Fitting a nanobody to a phosphopantetheine-binding protein

The target was a phosphopantetheine-binding protein from Flavobacteriaceae, possibly a single domain of a larger chain. Its site was mostly helical, a hydrophobic stretch bordered by charged side chains. The binder was a nanobody, numbered here sequentially rather than by an antibody scheme. All structures and effects on binding were computed, so they are presumably reasonable guesses, not measurements.

Target sequence: SSADVIQLEYIAPTDEIEEKLVAIWEDILGLEKIGVTDNFFELGGNSLKATVLINRINRAFDTRFSIQDLYKTQDIIGVSKKLKFIVFQNQLAVETADDLDEILI

Starting nanobody: QVQLQESGGGLVQAGDSLRLSCAASGRISSILLMGWFRQAPGKEREFVAASIYQNYIADSVKGRFTISRNNAKNTVYLQMNSLKPEDTAVYYCVAIVAPDDDDDEPLGFYSYWGQGTQVTVSS

A model of the two together, with the target as the first chain:
Amino acid sequence: SSADVIQLEYIAPTDEIEEKLVAIWEDILGLEKIGVTDNFFELGGNSLKATVLINRINRAFDTRFSIQDLYKTQDIIGVSKKLKFIVFQNQLAVETADDLDEILI
Amino acid sequence: QVQLQESGGGLVQAGDSLRLSCAASGRISSILLMGWFRQAPGKEREFVAASIYQNYIADSVKGRFTISRNNAKNTVYLQMNSLKPEDTAVYYCVAIVAPDDDDDEPLGFYSYWGQGTQVTVSS
Repeated sequence: SSADVIQLEYIAPTDEIEEKLVAIWEDILGLEKIGVTDNFFELGGNSLKATVLINRINRAFDTRFSIQDLYKTQDIIGVSKKLKFIVFQNQLAVETADDLDEILI
Repeated sequence: QVQLQESGGGLVQAGDSLRLSCAASGRISSILLMGWFRQAPGKEREFVAASIYQNYIADSVKGRFTISRNNAKNTVYLQMNSLKPEDTAVYYCVAIVAPDDDDDEPLGFYSYWGQGTQVTVSS
């Protein structure tokens, strides 16, 4: 029954980055109740919408998140982790970020 | 909107251990990561450790320092073992905070810093 898989179908945002990303995803895709593990491209995303998404993310978070970053992550949880790492590097000027980035990829 | 309070610094002997604490208050739900930097007299501030989705430790203290987090208390800890005179510095807690939801602020993240706690290691 559908009750047996409710957890697998929807995973809610748990922090403010995830909440903001959900709002951006929903606006671009014209959908509601997007879970943080839902794949952008399986939800109807395409290369045009991906470009819009990247511009929205970079404006919202003042980052240089790339389209290649999106293709490597594909869902909100992955994007959130990459954004947190980018912010860590930029805001705190951590010069050893290459060693740290090794763990993420 | 976030206040950071460090504690646990002091004067110790080389080889001793210290545990620093940093408690966050205020708009704590917007804190995305916390960490530690230090600044020795006449030197630039340098990274020590950060707790993000996993822990990161500077190479200069790897194996001696560890970072941990108690999410229920919104507190991050820096365990410093085998302290050396060159660890003498003011240790600062830092938090990175998400943008505020309720305004048109288009910019990304803000950093908040504690006032620092002095650690002095004598030989």

Each design was built on the best so far, the incumbent, and compared with it. Replacements always refer to the binder.

The first design was S30N/Y53L/L107Y. Ser30 in CDR1 had grazed target Glu16, Tyr53 in CDR2 had rested against target Lys81, and Leu107 in CDR3 had no steady partner. The set was a predicted loss for binding. The complex could not be placed reliably, leaving no contacts to explain why.

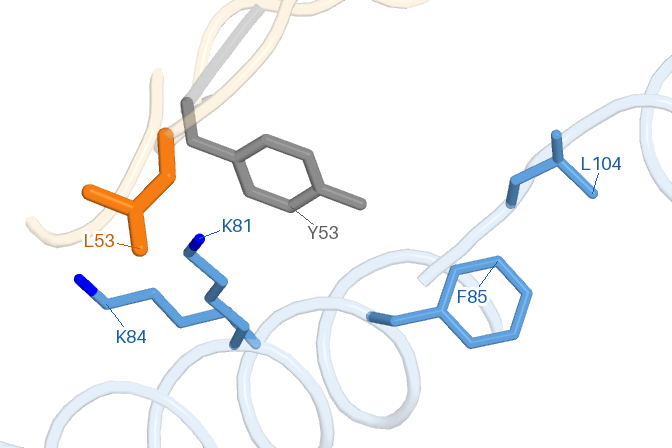
Y53L near target Lys81, Lys84, Phe85 and Leu104, with the old side chain gray, the new one orange and target residues blue. The close-ups each come from a single predicted structure, whose polar contacts are dashed; the text goes by what most predictions agree on, which may be fewer bonds.

Consider V94F, at the base of CDR3, where valine had touched target Leu92. It left predicted binding about the same. The pose shifted, Phe94 found no steady partner, and binder Ile96 lost Leu92 while binder Trp113 reached target Glu95. The ring seemed to rearrange contacts without adding anything overall.

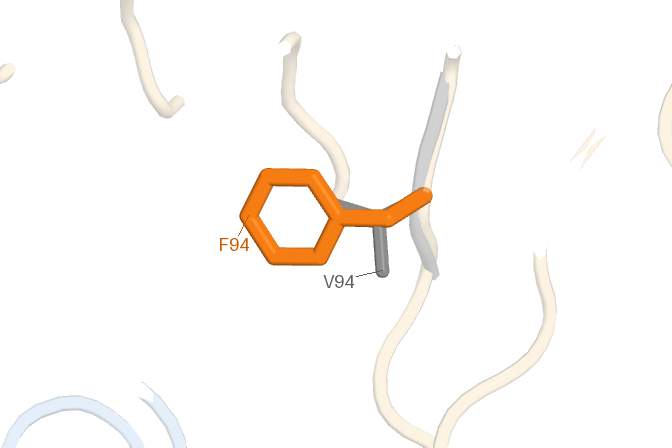
V94F, with the old binder laid onto the new pose and no target residue close enough to draw.

I96L altered a CDR3 residue that sat against target Val87, Gln91 and Leu92. Predicted binding dropped, and no dependable pose emerged. Leucine is as large and greasy as isoleucine but branches farther from the backbone, so shape probably mattered here.

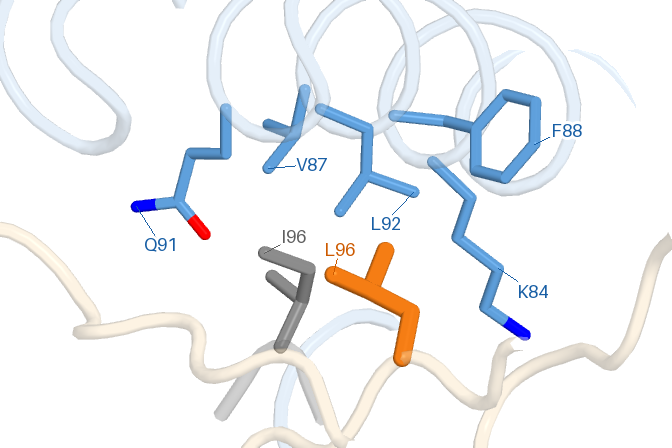
I96L beside target Lys84, Val87, Phe88, Gln91 and Leu92.

I96E put an acid in place of the same isoleucine. It too was a predicted loss, with the docking uncertain. Burying a carboxylate against valine and leucine would plausibly cost hydration with little in return.

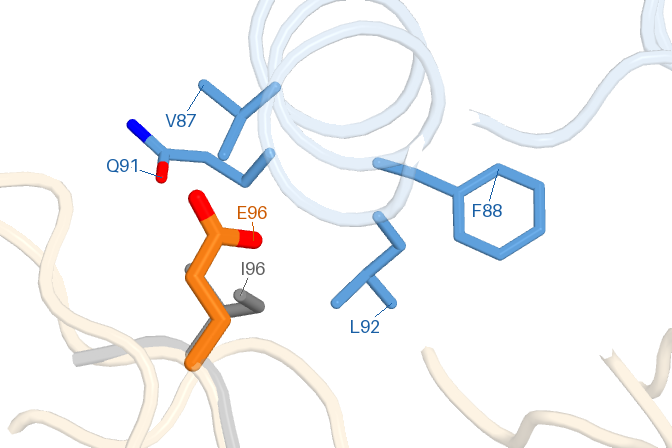
I96E laid onto the earlier pose, near target Val87, Phe88, Gln91 and Leu92.

Next came I52W/P106E/L107K. Ile52 in CDR2 had leaned on target Phe88, Pro106 in CDR3 had brushed target Arg59 and Ala60, and Leu107 was unengaged. The combination hurt predicted binding and gave no trustworthy pose. Tryptophan may have crowded Phe88, but the new charges could equally have been responsible.

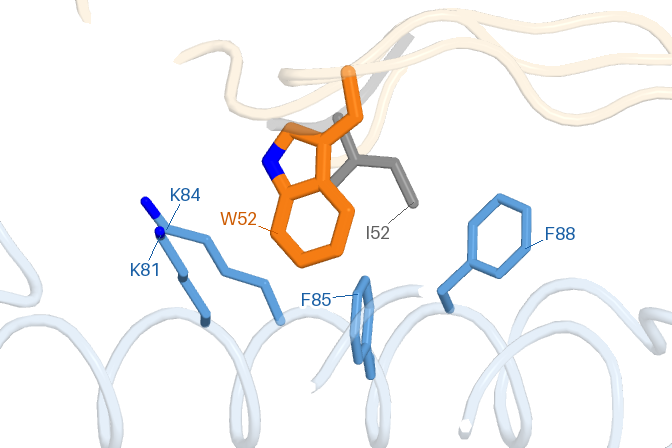
I52W among target Lys81, Lys84, Phe85 and Phe88.

R27I/A50K/L107Y replaced CDR1's Arg27, salt-bridged to target Glu16, CDR2's Ala50, against target Phe88, and the free Leu107. Modelled binding fell, and the binder's position became unclear. Removing an ion pair and forcing lysine into an alanine's space were both plausible costs.

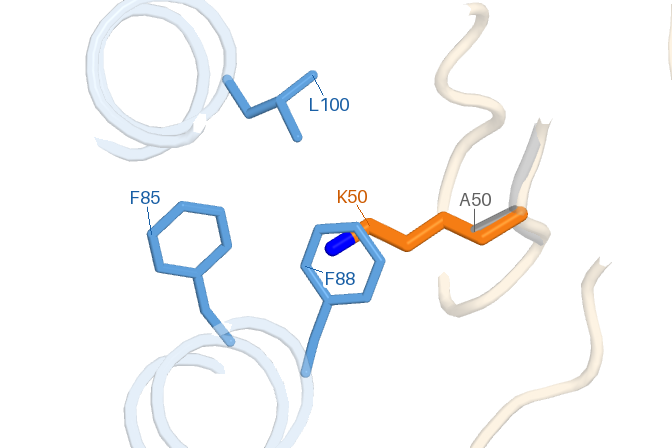
A50K laid onto the earlier pose, near target Phe85, Phe88 and Leu100.

S30N/Y53Q/F109N revisited the residues beside target Glu16 and Lys81 and added Phe109 in CDR3, which had touched target Phe61 and Val87 and made a backbone hydrogen bond to Gln91. This was a predicted loss, again without a settled pose. Exchanging two rings for small amides probably removed useful packing surface.

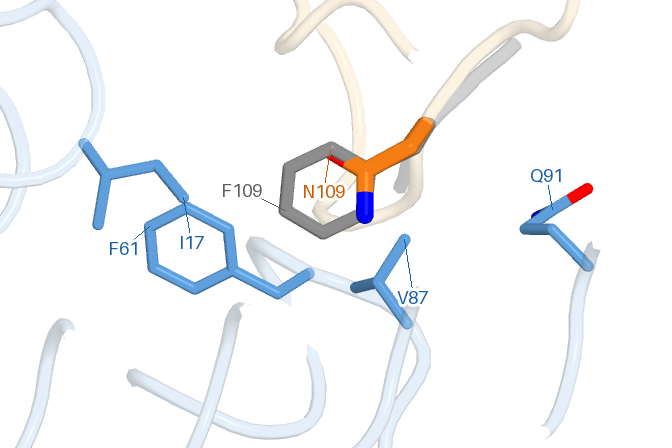
F109N laid onto the earlier pose, near target Ile17, Phe61, Val87 and Gln91.

Now take G108R, at a CDR3 glycine that had only skimmed target Asp62. It helped predicted binding greatly and became the incumbent. Yet the arginine made no steady target contact. The pose shifted, bringing binder Leu32, Glu105 and Pro106 against target Asp15, Ala60 and Phe61, respectively. Binder Phe109 left Phe61, and binder Asp101 escaped the like charge of target Glu16. Replacing a flexible glycine may have favored a better loop shape, though the contacts did not establish that.

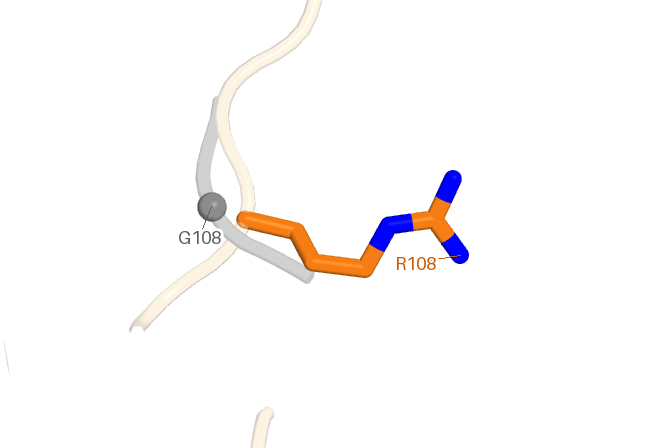
G108R, with the old binder laid onto the new pose and no target residue close enough to draw.

Y53F/Y56F/A98I changed CDR2's Tyr53, against target Lys81, and Tyr56, against target Phe85 and Ile103, along with CDR3's Ala98, against target Glu16. Predicted binding rose, and all three were carried forward. Phe53 now also reached Lys84, Phe85 and Ile103, Phe56 kept its partners, and Ile98 added target Ile17. Binder Leu32 moved from Asp15 to target Lys84 and Val87. More nonpolar packing, including against the lysines' hydrocarbon stems, was the likely benefit, although no replacement was tested alone.

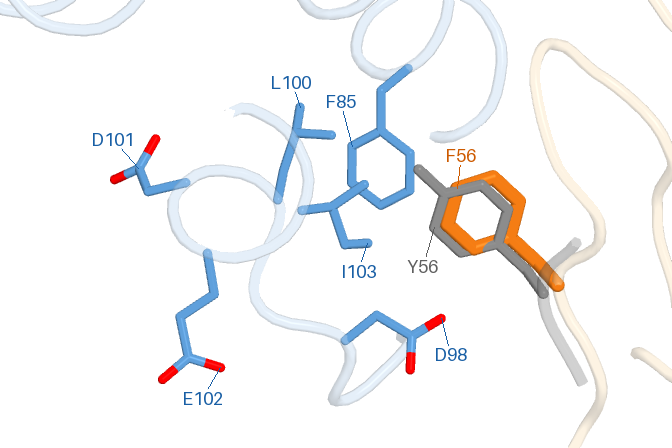
Y56F near target Phe85, Asp98, Leu100, Asp101, Glu102 and Ile103.

P106L replaced a proline lying against target Phe61 and Asp62. It was roughly neutral for predicted binding and was not kept. Leucine touched Ala60 and Phe61, and binder Ser29 and Ser30 gained hydrogen bonds to target Glu16, but binder Ile98 and Glu105 lost Ile17 and Ala60. These changes apparently cancelled.

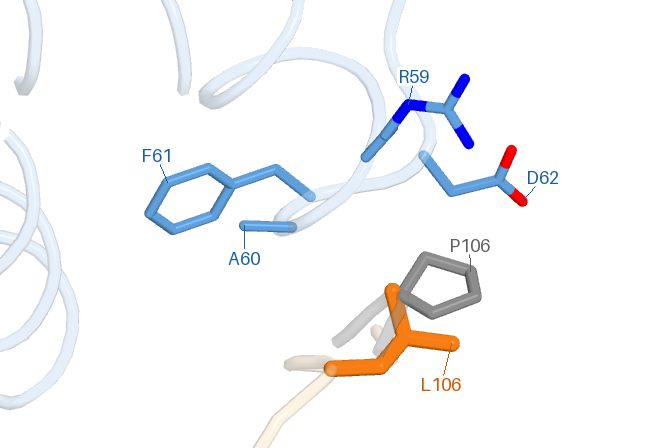
P106L beside target Arg59, Ala60, Phe61 and Asp62.

Then came V94A/D102G/D103E. Val94 had touched target Leu92, Asp102 had made a backbone hydrogen bond to target Lys20 while sitting near the like charge of Glu16, and Asp103 was free. Predicted binding hardly changed, so the incumbent stayed. Ala94 still reached Leu92, while Gly102 and Glu103 had no steady partners. Relief of repulsion may have offset the lost bond and some lost packing elsewhere.

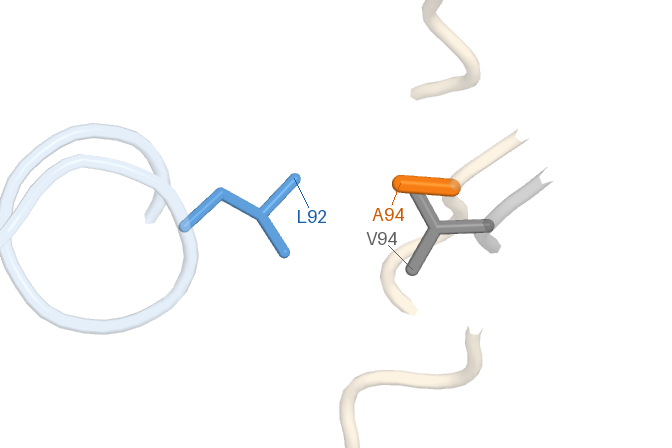
V94A beside target Leu92.

F56E/I96R/D103A replaced the ring against target Phe85 and Ile103, the isoleucine against Val87, Gln91 and Leu92, and the free aspartate. Predicted binding dropped sharply, with no reliable pose. Placing charges at two hydrophobic contacts was the likeliest cause.

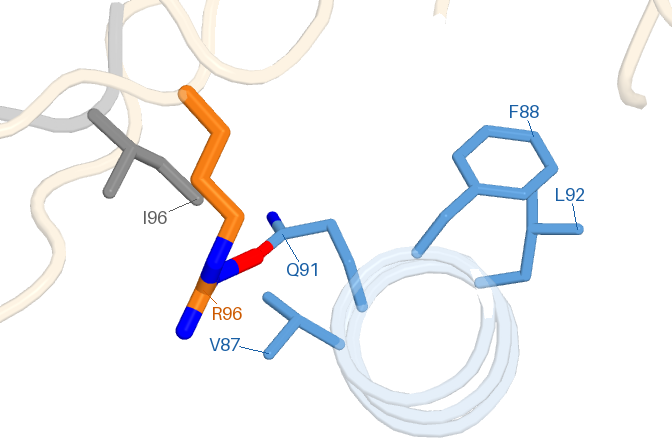
I96R near target Val87, Phe88, Gln91 and Leu92.

In L32D/I52A/F109L, the old Leu32 had touched target Lys84 and Val87, Ile52 had touched Lys84 and Phe88, and Phe109 had touched Ile17, Val87 and Gln91. This was a large predicted loss, and the binder could not be positioned with confidence. Each replacement removed nonpolar surface, and the costs probably accumulated.

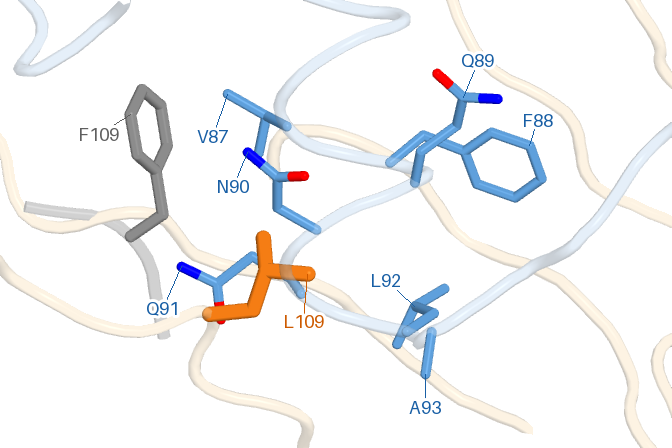
F109L laid onto the earlier pose, near target Val87, Phe88, Gln89, Asn90, Gln91, Leu92 and Ala93.

Consider I96L/D103S/P106G, involving the isoleucine at target Val87, Gln91 and Leu92, the free aspartate, and the proline at Phe61 and Asp62. It hurt predicted binding. Leu96 kept those partners, but Gly106 only grazed target Lys20 and Ala60. Despite some new contacts, binder Ile98 and Glu105 lost Ile17 and Ala60. A looser loop may have contributed, as may the leucine, already unfavorable on its own.

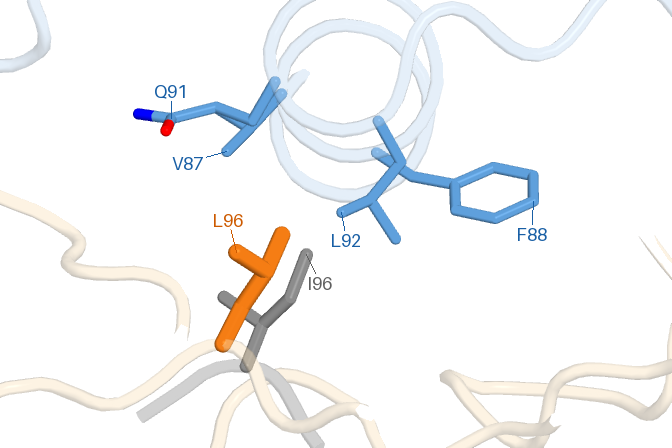
I96L beside target Val87, Phe88, Gln91 and Leu92.

Q54F/V94I/I98N changed CDR2's Gln54, against target Ile103, Val94, against Leu92, and Ile98, against Glu16 and Ile17. Computed binding fell steeply. Phe54 and Ile94 kept their partners, while Asn98 hydrogen-bonded to Glu16 but gave up Ile17. Binder Glu105 gained a salt bridge to target Lys20, yet binder Ala50 and Ile96 lost target Phe88 and Val87. The new polar contacts apparently could not repay the lost central packing.

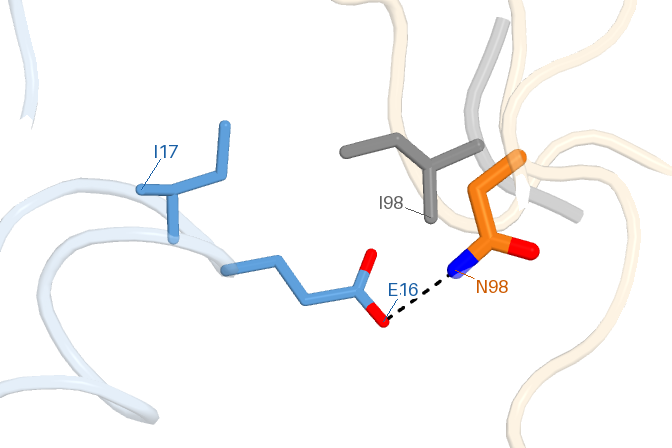
I98N beside target Glu16 and Ile17.

Next was I52L/L107Q/S111T. Ile52 had touched target Lys84 and Phe88. Leu107 by now lay against target Lys20 and Phe61, with a backbone-to-backbone hydrogen bond to Ala60, and Ser111 in CDR3 skimmed Gln91 and Leu92. The set was a predicted gain and became the incumbent. Leu52 and Thr111 contacted what their predecessors had, while Gln107 hydrogen-bonded to Lys20 and retained Ala60 and Phe61. Binder Leu33 and Phe56 added target Leu92 and Phe88, respectively. An amide suits a lysine neighbor, but the fuller packing may have mattered as much.

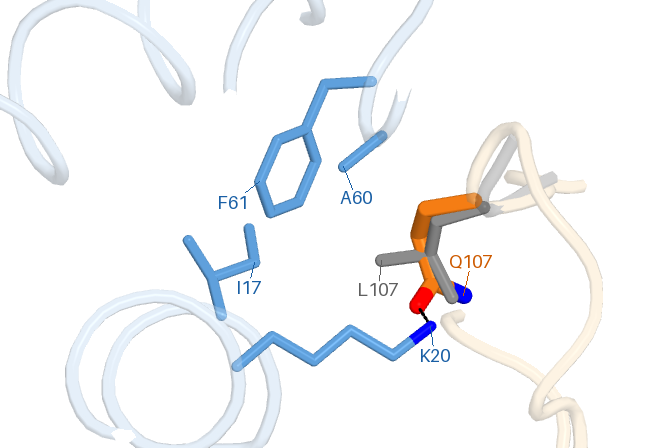
L107Q among target Ile17, Lys20, Ala60 and Phe61.

F109L, now alone, replaced the ring that touched target Ile17 and Val87 at a position whose backbone bonded to Gln91. It weakened predicted binding. Leucine kept only Val87, and binder Asp102 lost its bond to target Lys20, although a repulsion between binder Asp100 and target Glu16 also disappeared. The ring's reach was probably needed to span the gap and steady the loop.

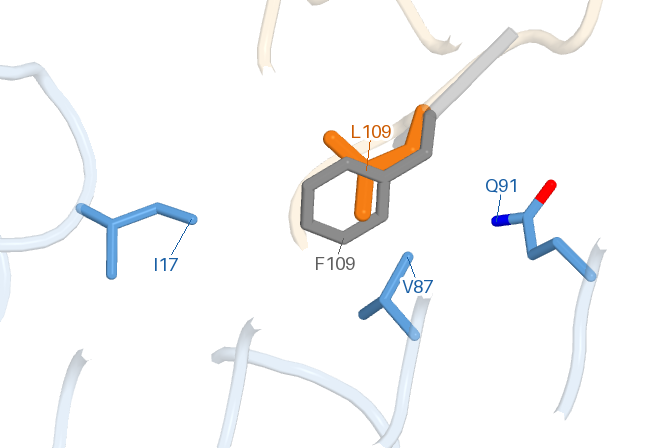
F109L near target Ile17, Val87 and Gln91.

L32F/I96L/D100G changed the leucine against target Lys84 and Val87, the isoleucine against Val87, Gln91 and Leu92, and the aspartate near Glu16. Predicted binding dropped sharply. Phe32 kept its partners and Gly100 removed the repulsion, but Leu96 held only Val87. Binder Leu33, Asp102 and Pro106 also lost target Leu92, Lys20 and Phe61, respectively. The interface seemed to loosen broadly, with no single replacement clearly responsible.

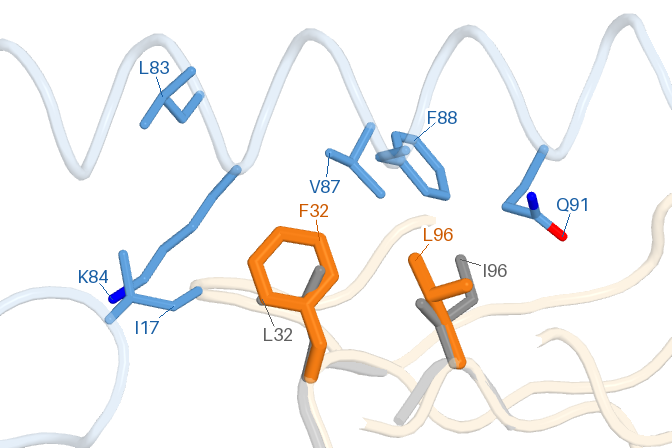
I96L and L32F, with the old binder laid onto the new pose, near target Ile17, Leu83, Lys84, Val87, Phe88 and Gln91.

The best design overall carried I52L/Y53F/Y56F/A98I/L107Q/G108R/S111T. It had a confidently modelled interface and was predicted to bind far better than the start.

Final nanobody: QVQLQESGGGLVQAGDSLRLSCAASGRISSILLMGWFRQAPGKEREFVAASLFQNFIADSVKGRFTISRNNAKNTVYLQMNSLKPEDTAVYYCVAIVIPDDDDDEPQRFYTYWGQGTQVTVSS

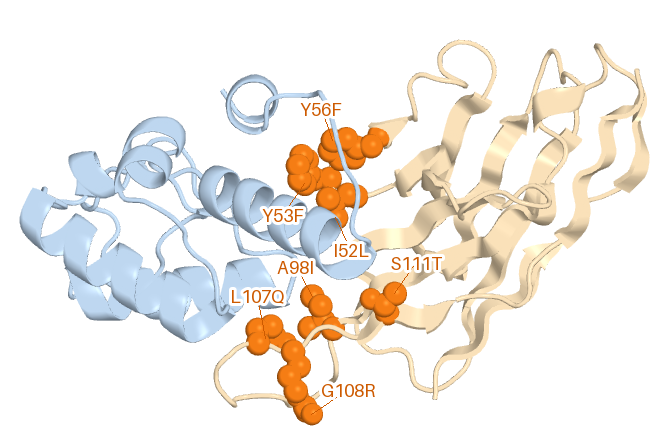
The whole final complex, with the target pale blue, the binder pale orange and the side chains that differ from the start as orange spheres.

The predictions favored close nonpolar cover of target Phe85, Val87, Phe88 and Leu92. On the binder, that meant leucines at 32, 33 and 52, a small residue at 50, phenylalanines at 53 and 56, and framework Phe37 and Phe47. The best-supported choices, each tested alone, were isoleucine at 96, phenylalanine at 109 and arginine over glycine at 108, the last apparently acting indirectly. At the rim, the favored design set binder Ile98 against target Ile17 and a polar Gln107 toward target Lys20, while binder positions 94 and 106 tolerated some nonpolar alternatives. The predictions argued against putting charge into the hydrophobic center, shrinking its large side chains, swapping Ile96 even for leucine, or giving up central packing for polar contacts at the edge.